# Designing a minibinder against DsbE

The target is the thiol:disulfide interchange protein DsbE from Gammaproteobacteria.

Target sequence: MQGDKTLTQADLQGKPALVNVWATWCISCRVEHPVLNKLAEKGVVIYGINYKDDNASALKWLAEFHNPYQLDIRDEDGNLGLNLGVYGAPETFFIDAKGVIRDKFVGVIDETVWREQLAAKYQALVDEAKP

Starting minibinder: GKVTLEEEIKYGKERNKIADKLIEKYPEKKEDIRALLYYQQNIGLLGLEGKAYDKIVKKAKKKKKKLTKEEREEILDSLFSDERSLRARKEILQ

Predicted complex (target, then binder):
């Protein structure tokens, strides 16, 4: 797992991204994980925050269920999530190409939710980033 | 309010210092304080709206109703003290 690097403002600039708060103890996170994998395969940049979770369990999960994250941040004590206004999982931030938080989705991102509610929001951020 | 992820983390650290002091004073209200902080950060500061946030709003208002007058004045005024949260403070105090 590539979890040692700190995600900075510079890492977020230039391209829109999702920041997905997840944990192995989160049953709903297992439901959305295949959708996140498909999105990452299509070029959606996704960063993970592994919230209040055991690192060994997180690595096993990502090895077993595939890793959609360009970088997954360890948040074992939950302080990063708490500072971001996270109270559970899953929660997903939508970040524009300037690193600005434009939206947050609380709940499971299944194929229906993505197609009907979120894809257009993401595409708008992509379109804004074009010259 | 447009804020970067890095800025939100910075502001969150300050809010959580305030929340920690309140939790020290009202340890039995820890869950209530955390719920109100969640409302403040998501609805009050980020301005997030829609169906997904209805549960957060309902939970925060229920928690506010369980506070005594003294608790409400101290907790809500402290958590909702910055400029970005003044509108949300008005809403939840109703």

Nothing here has been tested at the bench: all structures and all effects on binding are model predictions.

## The target segment from L82 to Y87

Design 1 makes two replacements in the binder, N16F and R34V. N16, in helix 1, rests against the target's L82 and hydrogen-bonds to that residue's backbone and to N83. R34, in helix 2, lies against the target's L82 and Y87. The pair ranks far worse than the starting design, and the model cannot place it on the target with confidence. Phenylalanine cannot make asparagine's side-chain hydrogen bonds, and valine lacks arginine's reach, so either change could be responsible.

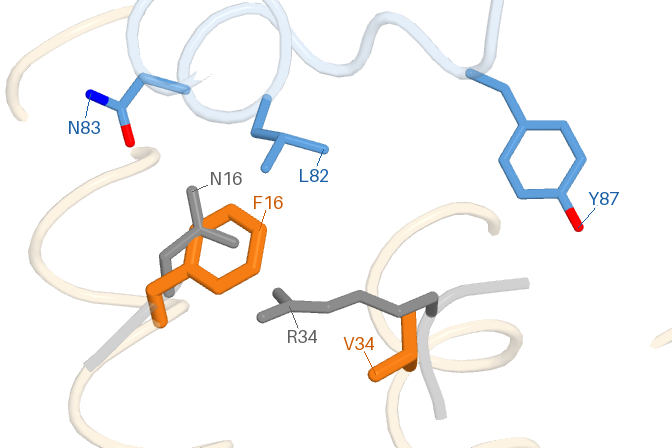
N16F and R34V near the target's L82, N83 and Y87, with old side chains in gray, new ones in orange and target residues in blue. Dashes in these pictures mark polar contacts in a single prediction; some don't hold up in repeat predictions, and the text doesn't count them.

Design 2 carries Q41Y, in binder helix 2, where the glutamine sits against the target's G85. The calculation disfavors it, and the starting design stays in place. The tyrosine still touches G85, while elsewhere binder L46 picks up the target's K104 and binder E6 loses the target's Q9. G85 lies just past the end of a target helix, and a rigid ring may fit this stretch of backbone less well than a flexible polar chain.

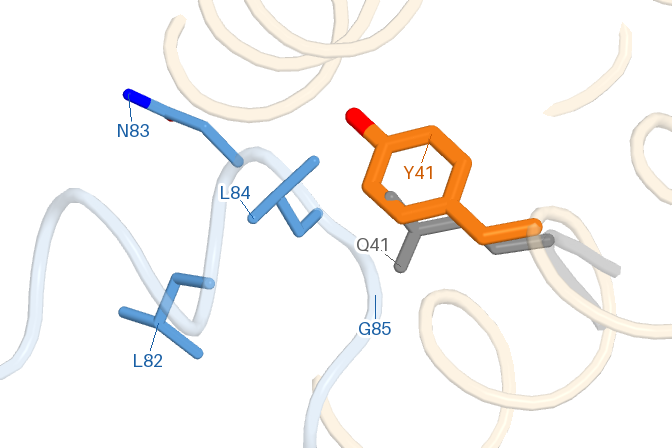
Q41Y beside the target's L82, N83, L84 and G85.

## Binder helix 1 and its neighbors

Design 3 combines V3I and E8Y. V3, in the binder's opening loop, forms a backbone-to-backbone hydrogen bond with the target's I101, and E8, in helix 1, lies against the target's L84 and I101. The result is a predicted gain, and both replacements are carried forward in what is now the best design so far. I3 keeps the backbone bond. Y8 contacts L84 and I101, reaches the target's F93 as well, and hydrogen-bonds to the L84 backbone. An aromatic ring plausibly suits this hydrophobic patch better than a carboxylate, although the two replacements are not tested separately.

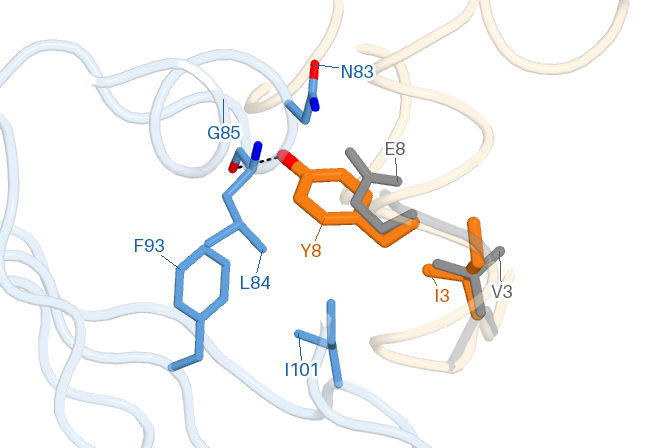
E8Y and V3I with the target's N83, L84, G85, F93 and I101.

Design 4 pairs G12Y with N42D. The binder's G12, in helix 1, only grazes the target's N83, while N42, in helix 2, hydrogen-bonds to the target's K104 and to the backbone of G85. By the model, this design is much less likely to bind than the best design so far, and no reliable complex emerges. There may be no room for a tyrosine where the glycine was. Aspartate might look like a natural partner for K104, but it cannot donate a hydrogen bond to a backbone carbonyl as asparagine can. Either could explain the loss.

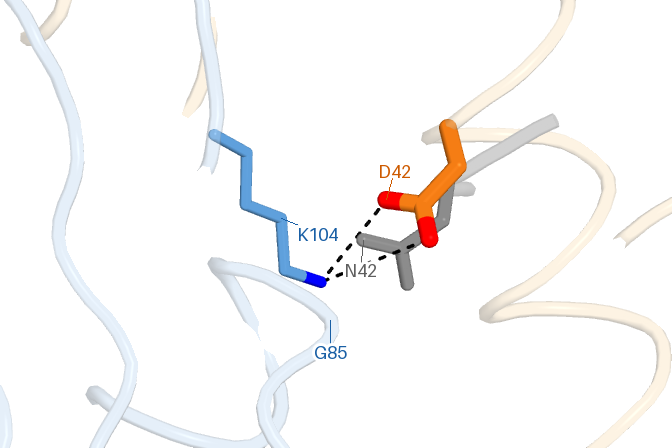
N42D with the target's G85 and K104.

In design 5, I9V shortens a helix 1 side chain that touches the target's T6, L80 and L84. The ranking is essentially unchanged, and the best design so far keeps its isoleucine. Valine gives up T6 but holds both leucines, which suggests that a slightly smaller hydrophobic group is enough here.

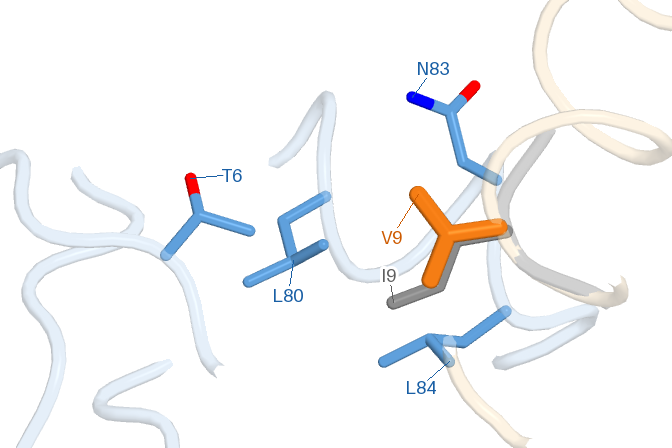
I9V among the target's T6, L80, N83 and L84.

Design 6 introduces L5R and Y8F, both in helix 1. L5 nestles among the target's L7, L12, I95 and I101, and its backbone bonds to the backbone of G99. Y8 covers the target's L84, F93 and I101 and bonds to the L84 backbone. The predicted loss is large, with no trustworthy binding pose. Putting a charge among so many hydrophobic side chains is probably costly, but Y8 loses its hydroxyl at the same time, and the two effects cannot be separated.

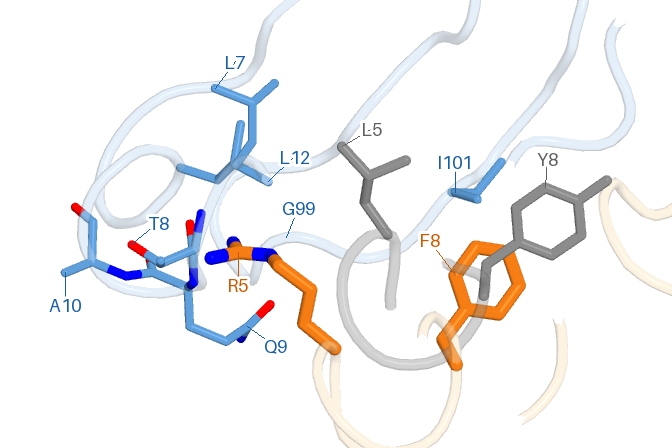
L5R and Y8F, with the variant laid onto the earlier design's pose, near target residues including L7, L12, G99 and I101.

Design 7 tests I3M together with N16S. The binder's I3 holds the backbone bond to the target's I101, and N16 engages the target's L82 and N83. It ranks far below the best design so far. M3 preserves the backbone bond, and S16 still bonds to N83, but both the packing and the hydrogen bond with L82 are gone. Binder L5 and E6 also lose a contact each. Serine may be too short to bridge the two target residues, though the methionine could contribute to the loss.

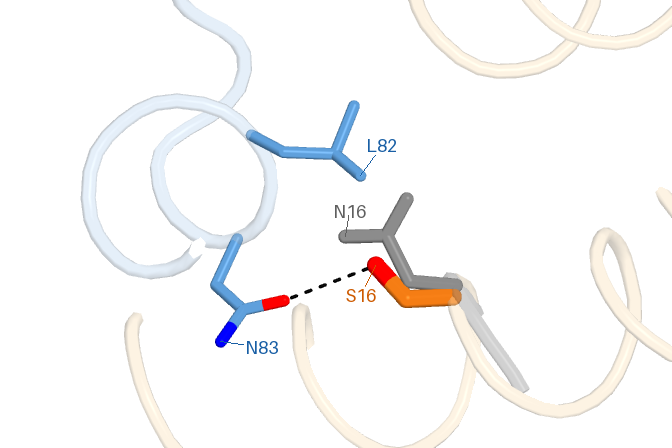
N16S next to the target's L82 and N83.

## Around the target's N83, L84 and G85

Design 8 has the single replacement Q41R. In the best design so far, the binder's Q41 lies against the target's G85 and hydrogen-bonds to the backbone of L82. The calculation favors the arginine, and this becomes the best design so far. R41 stays on G85 and bonds to the backbone of N83 instead. Binder L5 gains contact with the target's L84 and F93, and binder Y38 with E91, while Y8 gives up its hydrogen bond to L84. The C-terminal end of a helix exposes carbonyl oxygens and carries a partial negative charge, so a long, positively charged hydrogen-bond donor is likely a good match for this spot.

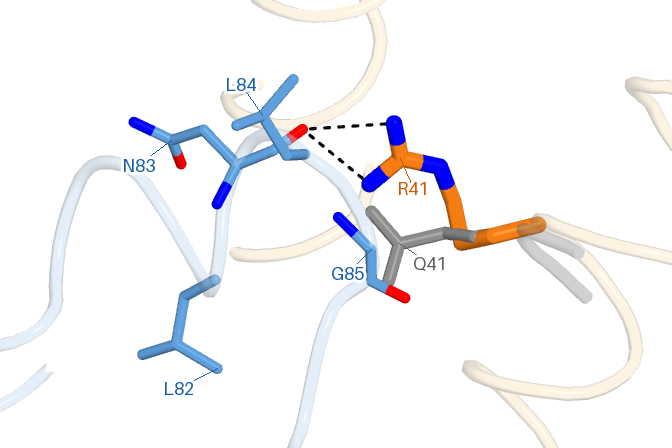
Q41R alongside the target's L82, N83, L84 and G85.

Design 9 makes the replacements E6M and R41V. The binder's E6, in helix 1, touches the target's T8 and Q9 and bonds to the Q9 backbone; R41 has its contacts with N83 and G85. Together they produce a large predicted loss. M6 contacts the target's L12 instead, V41 hardly reaches G85, and binder L5 loses the target's L7, L84 and F93. Both replacements remove a hydrogen bond, so this design alone cannot show which matters more.

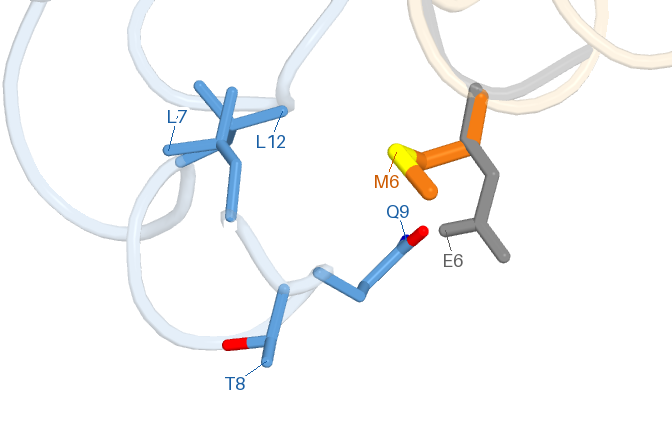
E6M near the target's L7, T8, Q9 and L12.

Design 10 applies R41V alone, again changing the arginine that bonds to the target's N83 backbone and covers G85. It too ranks far worse than the best design so far. V41 makes no lasting contact with the target, and its helix 2 neighbors Y38 and N42 lose their packing against the target's E91 and K104, respectively. Valine is short and has no polar group, so it presumably leaves the end of the target helix without a partner. This replacement could be enough to account for design 9, which leaves the effect of E6M unknown.

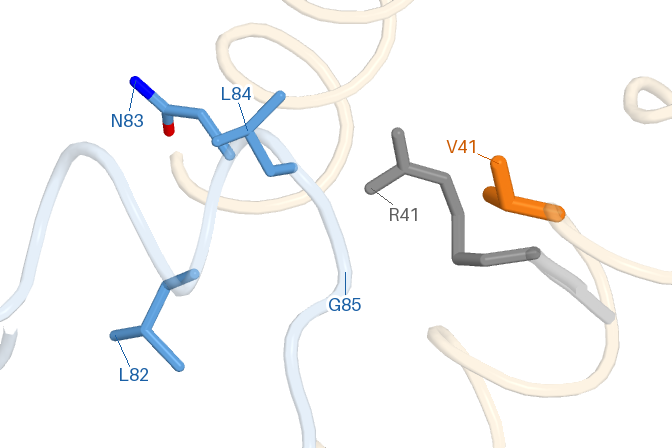
R41V opposite the target's L82, N83, L84 and G85.

Design 11 carries I9K, at the binder position that lies against the target's L80 and L84. The model finds it much less likely to bind. The lysine still touches both leucines and even adds a hydrogen bond to the target's T6, but binder L5 loses the target's L7, and binder N42 and L48 lose packing on K104. Since valine is tolerated here, the likely problem is a long, charged side chain on a hydrophobic surface, a cost that the new hydrogen bond does not appear to repay.

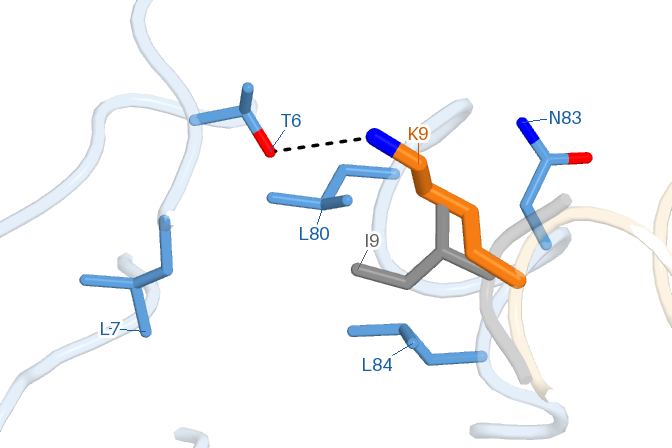
I9K with the target's T6, L7, L80, N83 and L84.

## The target strand at K104

Design 12 combines Y53F and E74K. Y53, in binder helix 3, hydrogen-bonds to the backbone of the target's K104, whereas E74, in helix 4, has no persistent contact with the target. The design ranks worse than the best design so far. Neither new side chain engages the target consistently. Removing the tyrosine hydroxyl removes its hydrogen bond, but the charge reversal at position 74 could also act indirectly, for instance through the binder's own fold.

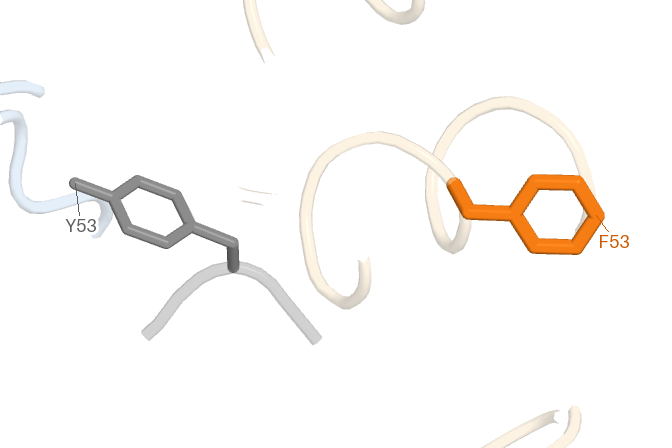
Y53F, with the old binder laid onto the new pose and no target residue near enough to be drawn.

Design 13 takes Y53F by itself, changing only the side chain that bonds to the target's K104 backbone. The calculation shows no clear preference, so the tyrosine stays. F53 now lies against the target's K104 and V106, and this packing may make up for the missing hydrogen bond. The loss in design 12 therefore seems to come from E74K or from the combination, although the contacts do not show how.

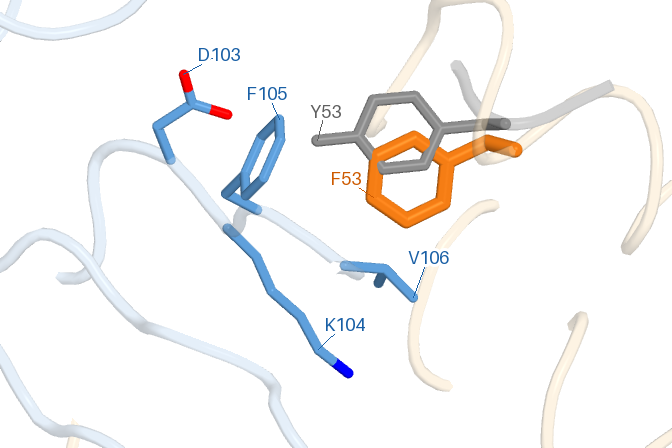
Y53F beside the target's D103, K104, F105 and V106.

Design 14 joins R41E to Y53F. The binder's R41 contacts the target's N83 backbone and G85, and Y53 bonds to the K104 backbone. This pair is strongly disfavored by the calculation. E41 has no stable contact with the target, and F53 touches only V106. Because Y53F alone makes little difference, the glutamate is the likelier cause: it cannot donate a hydrogen bond to the carbonyls at the end of the target helix, and its negative charge should be unwelcome there.

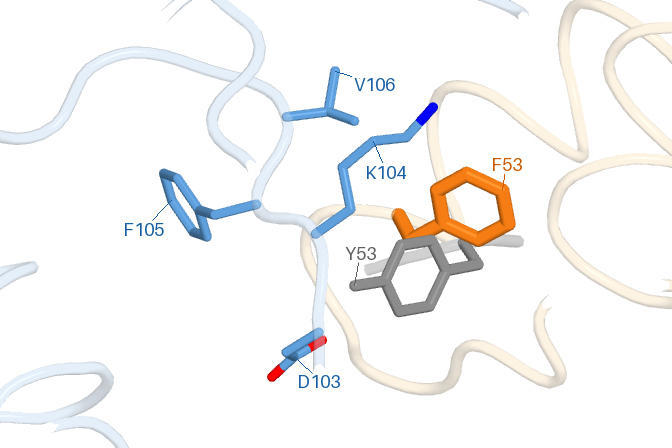
Y53F, in the design that also carries R41E, with the target's D103, K104, F105 and V106.

## The hydrophobic patch and the edges of the site

In design 15, Y8L replaces the binder ring that spans the target's L84, F93 and I101. A large predicted loss follows. The leucine keeps L84 and I101 but does not reach F93, and the neighboring binder L5 loses the target's F93 and I95. Hydrophobicity alone appears insufficient at position 8, where the length and flat face of an aromatic ring probably fill the patch better.

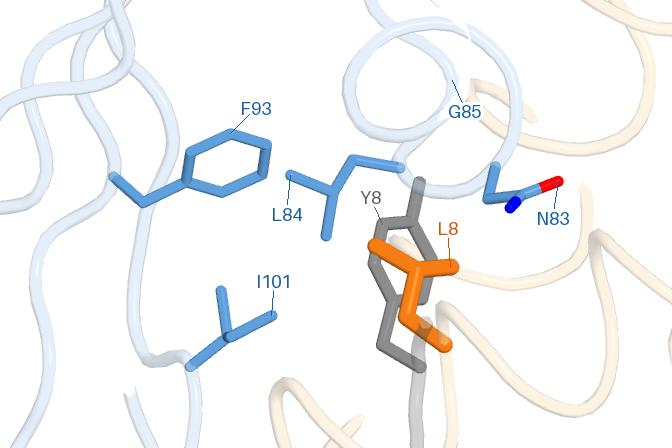
Y8L with the target's N83, L84, G85, F93 and I101.

Design 16 contains L5D and Y53F. In the best design so far, the binder's L5 is surrounded by the target's L7, L12, L84, F93, I95 and I101, with a backbone bond to G99, and Y53 bonds to the target's K104 backbone. The design ranks far worse, and the model settles on no convincing complex. Y53F is tolerated by itself, so suspicion falls on burying an aspartate in this hydrophobic pocket. That reading also fits the arginine at this position in design 6.

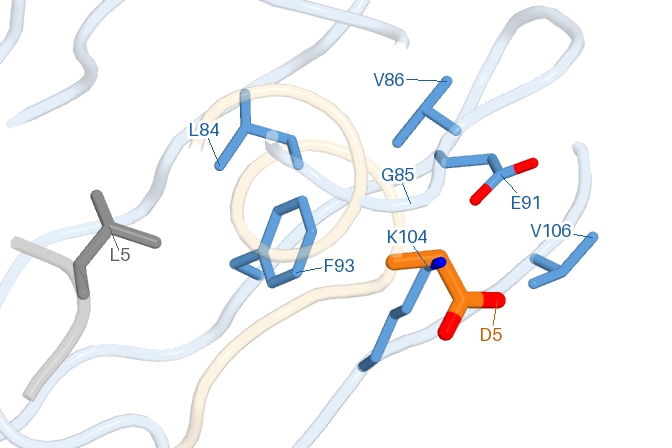
L5D, with the variant laid onto the earlier design's pose, shown with target residues including L84, V86, F93, K104 and V106.

Design 17 makes G1D and N42H. G1, at the binder's N-terminus, has no regular contact with the target, while N42 lies against the target's K104 and hydrogen-bonds to it. By the model, the design is less likely to bind than the best design so far. D1 also stays clear of the target, and H42 keeps both interactions with K104. The contacts do not explain the loss, and it cannot be assigned to either replacement.

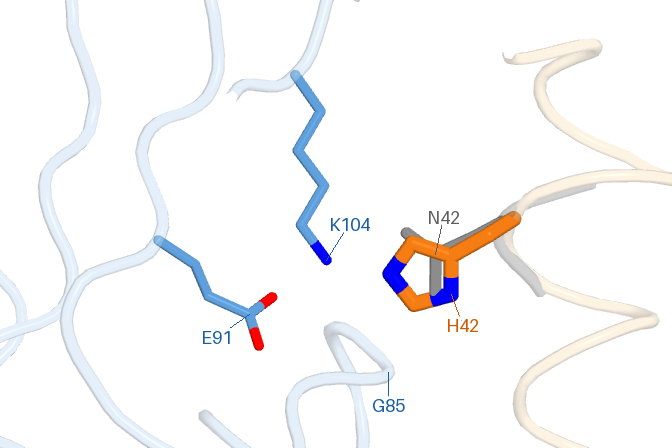
N42H near the target's G85, E91 and K104.

Design 18 brings together E6K and A35Y. The binder's E6 touches the target's T8 and Q9 and bonds to the Q9 backbone, while A35, in helix 2, has no sustained contact with the target. It ranks better than the best design so far, and both replacements are kept. K6 retains only T8, and Y35 reaches the target's Y87. Elsewhere, binder K13 forms a salt bridge with the target's D4, binder I9 trades the target's L80 for D4, and binder Y53 adds V106, while binder L5 loses F93. The new aromatic contact may extend the interface, and swapping glutamate for lysine may help helix 1 settle near the acidic D4. Neither replacement can be credited alone.

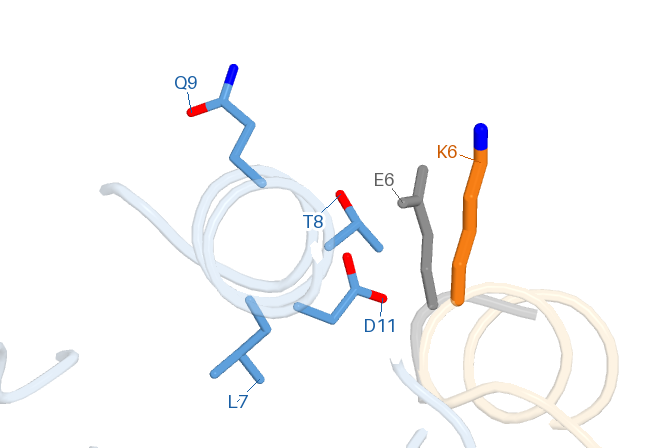
E6K near the target's L7, T8, Q9 and D11.

## The whole interface

Design 18 is the best overall. It carries V3I, E6K, E8Y, A35Y and Q41R, ranks far better than the starting design, and has a confidently predicted interface.

Final sequence: GKITLKEYIKYGKERNKIADKLIEKYPEKKEDIRYLLYYQRNIGLLGLEGKAYDKIVKKAKKKKKKLTKEEREEILDSLFSDERSLRARKEILQ

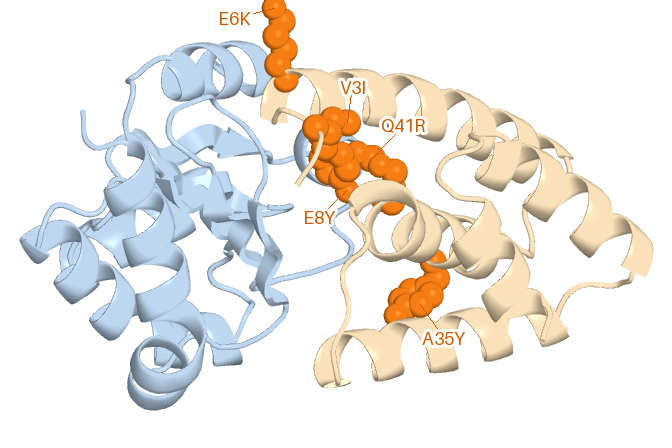
The final complex, with the target in pale blue, the binder in pale orange and the side chains that differ from the start as orange spheres.

Against DsbE, the predictions favor hydrophobic side chains from binder helix 1 on the patch around the target's L7, L84, F93, I95 and I101. That means leucine at position 5, tyrosine rather than leucine at 8, and isoleucine or valine at 9. Backbone bonds from binder positions 3 and 5 to the target's I101 and G99 hold the adjoining chain.

Along the target's L82 to G85, the predictions favor hydrogen-bond donors that reach the backbone, most clearly arginine at binder position 41. The asparagines at 16 and 42 are worth retaining, though they are only ever changed alongside other residues. Binder Y38 lies across the target's G85 to Y87 and bonds to E91 in both the starting and final designs, but is never varied. Position 53 accepts tyrosine or phenylalanine beside the target's K104 and V106, and Y35 and K6 are favored as a pair.

The predictions argue against charges at binder positions 5 and 9 and against short, aromatic or acidic side chains at 41. They also call for caution with a bulky residue at 12, which is disfavored in its one pairing.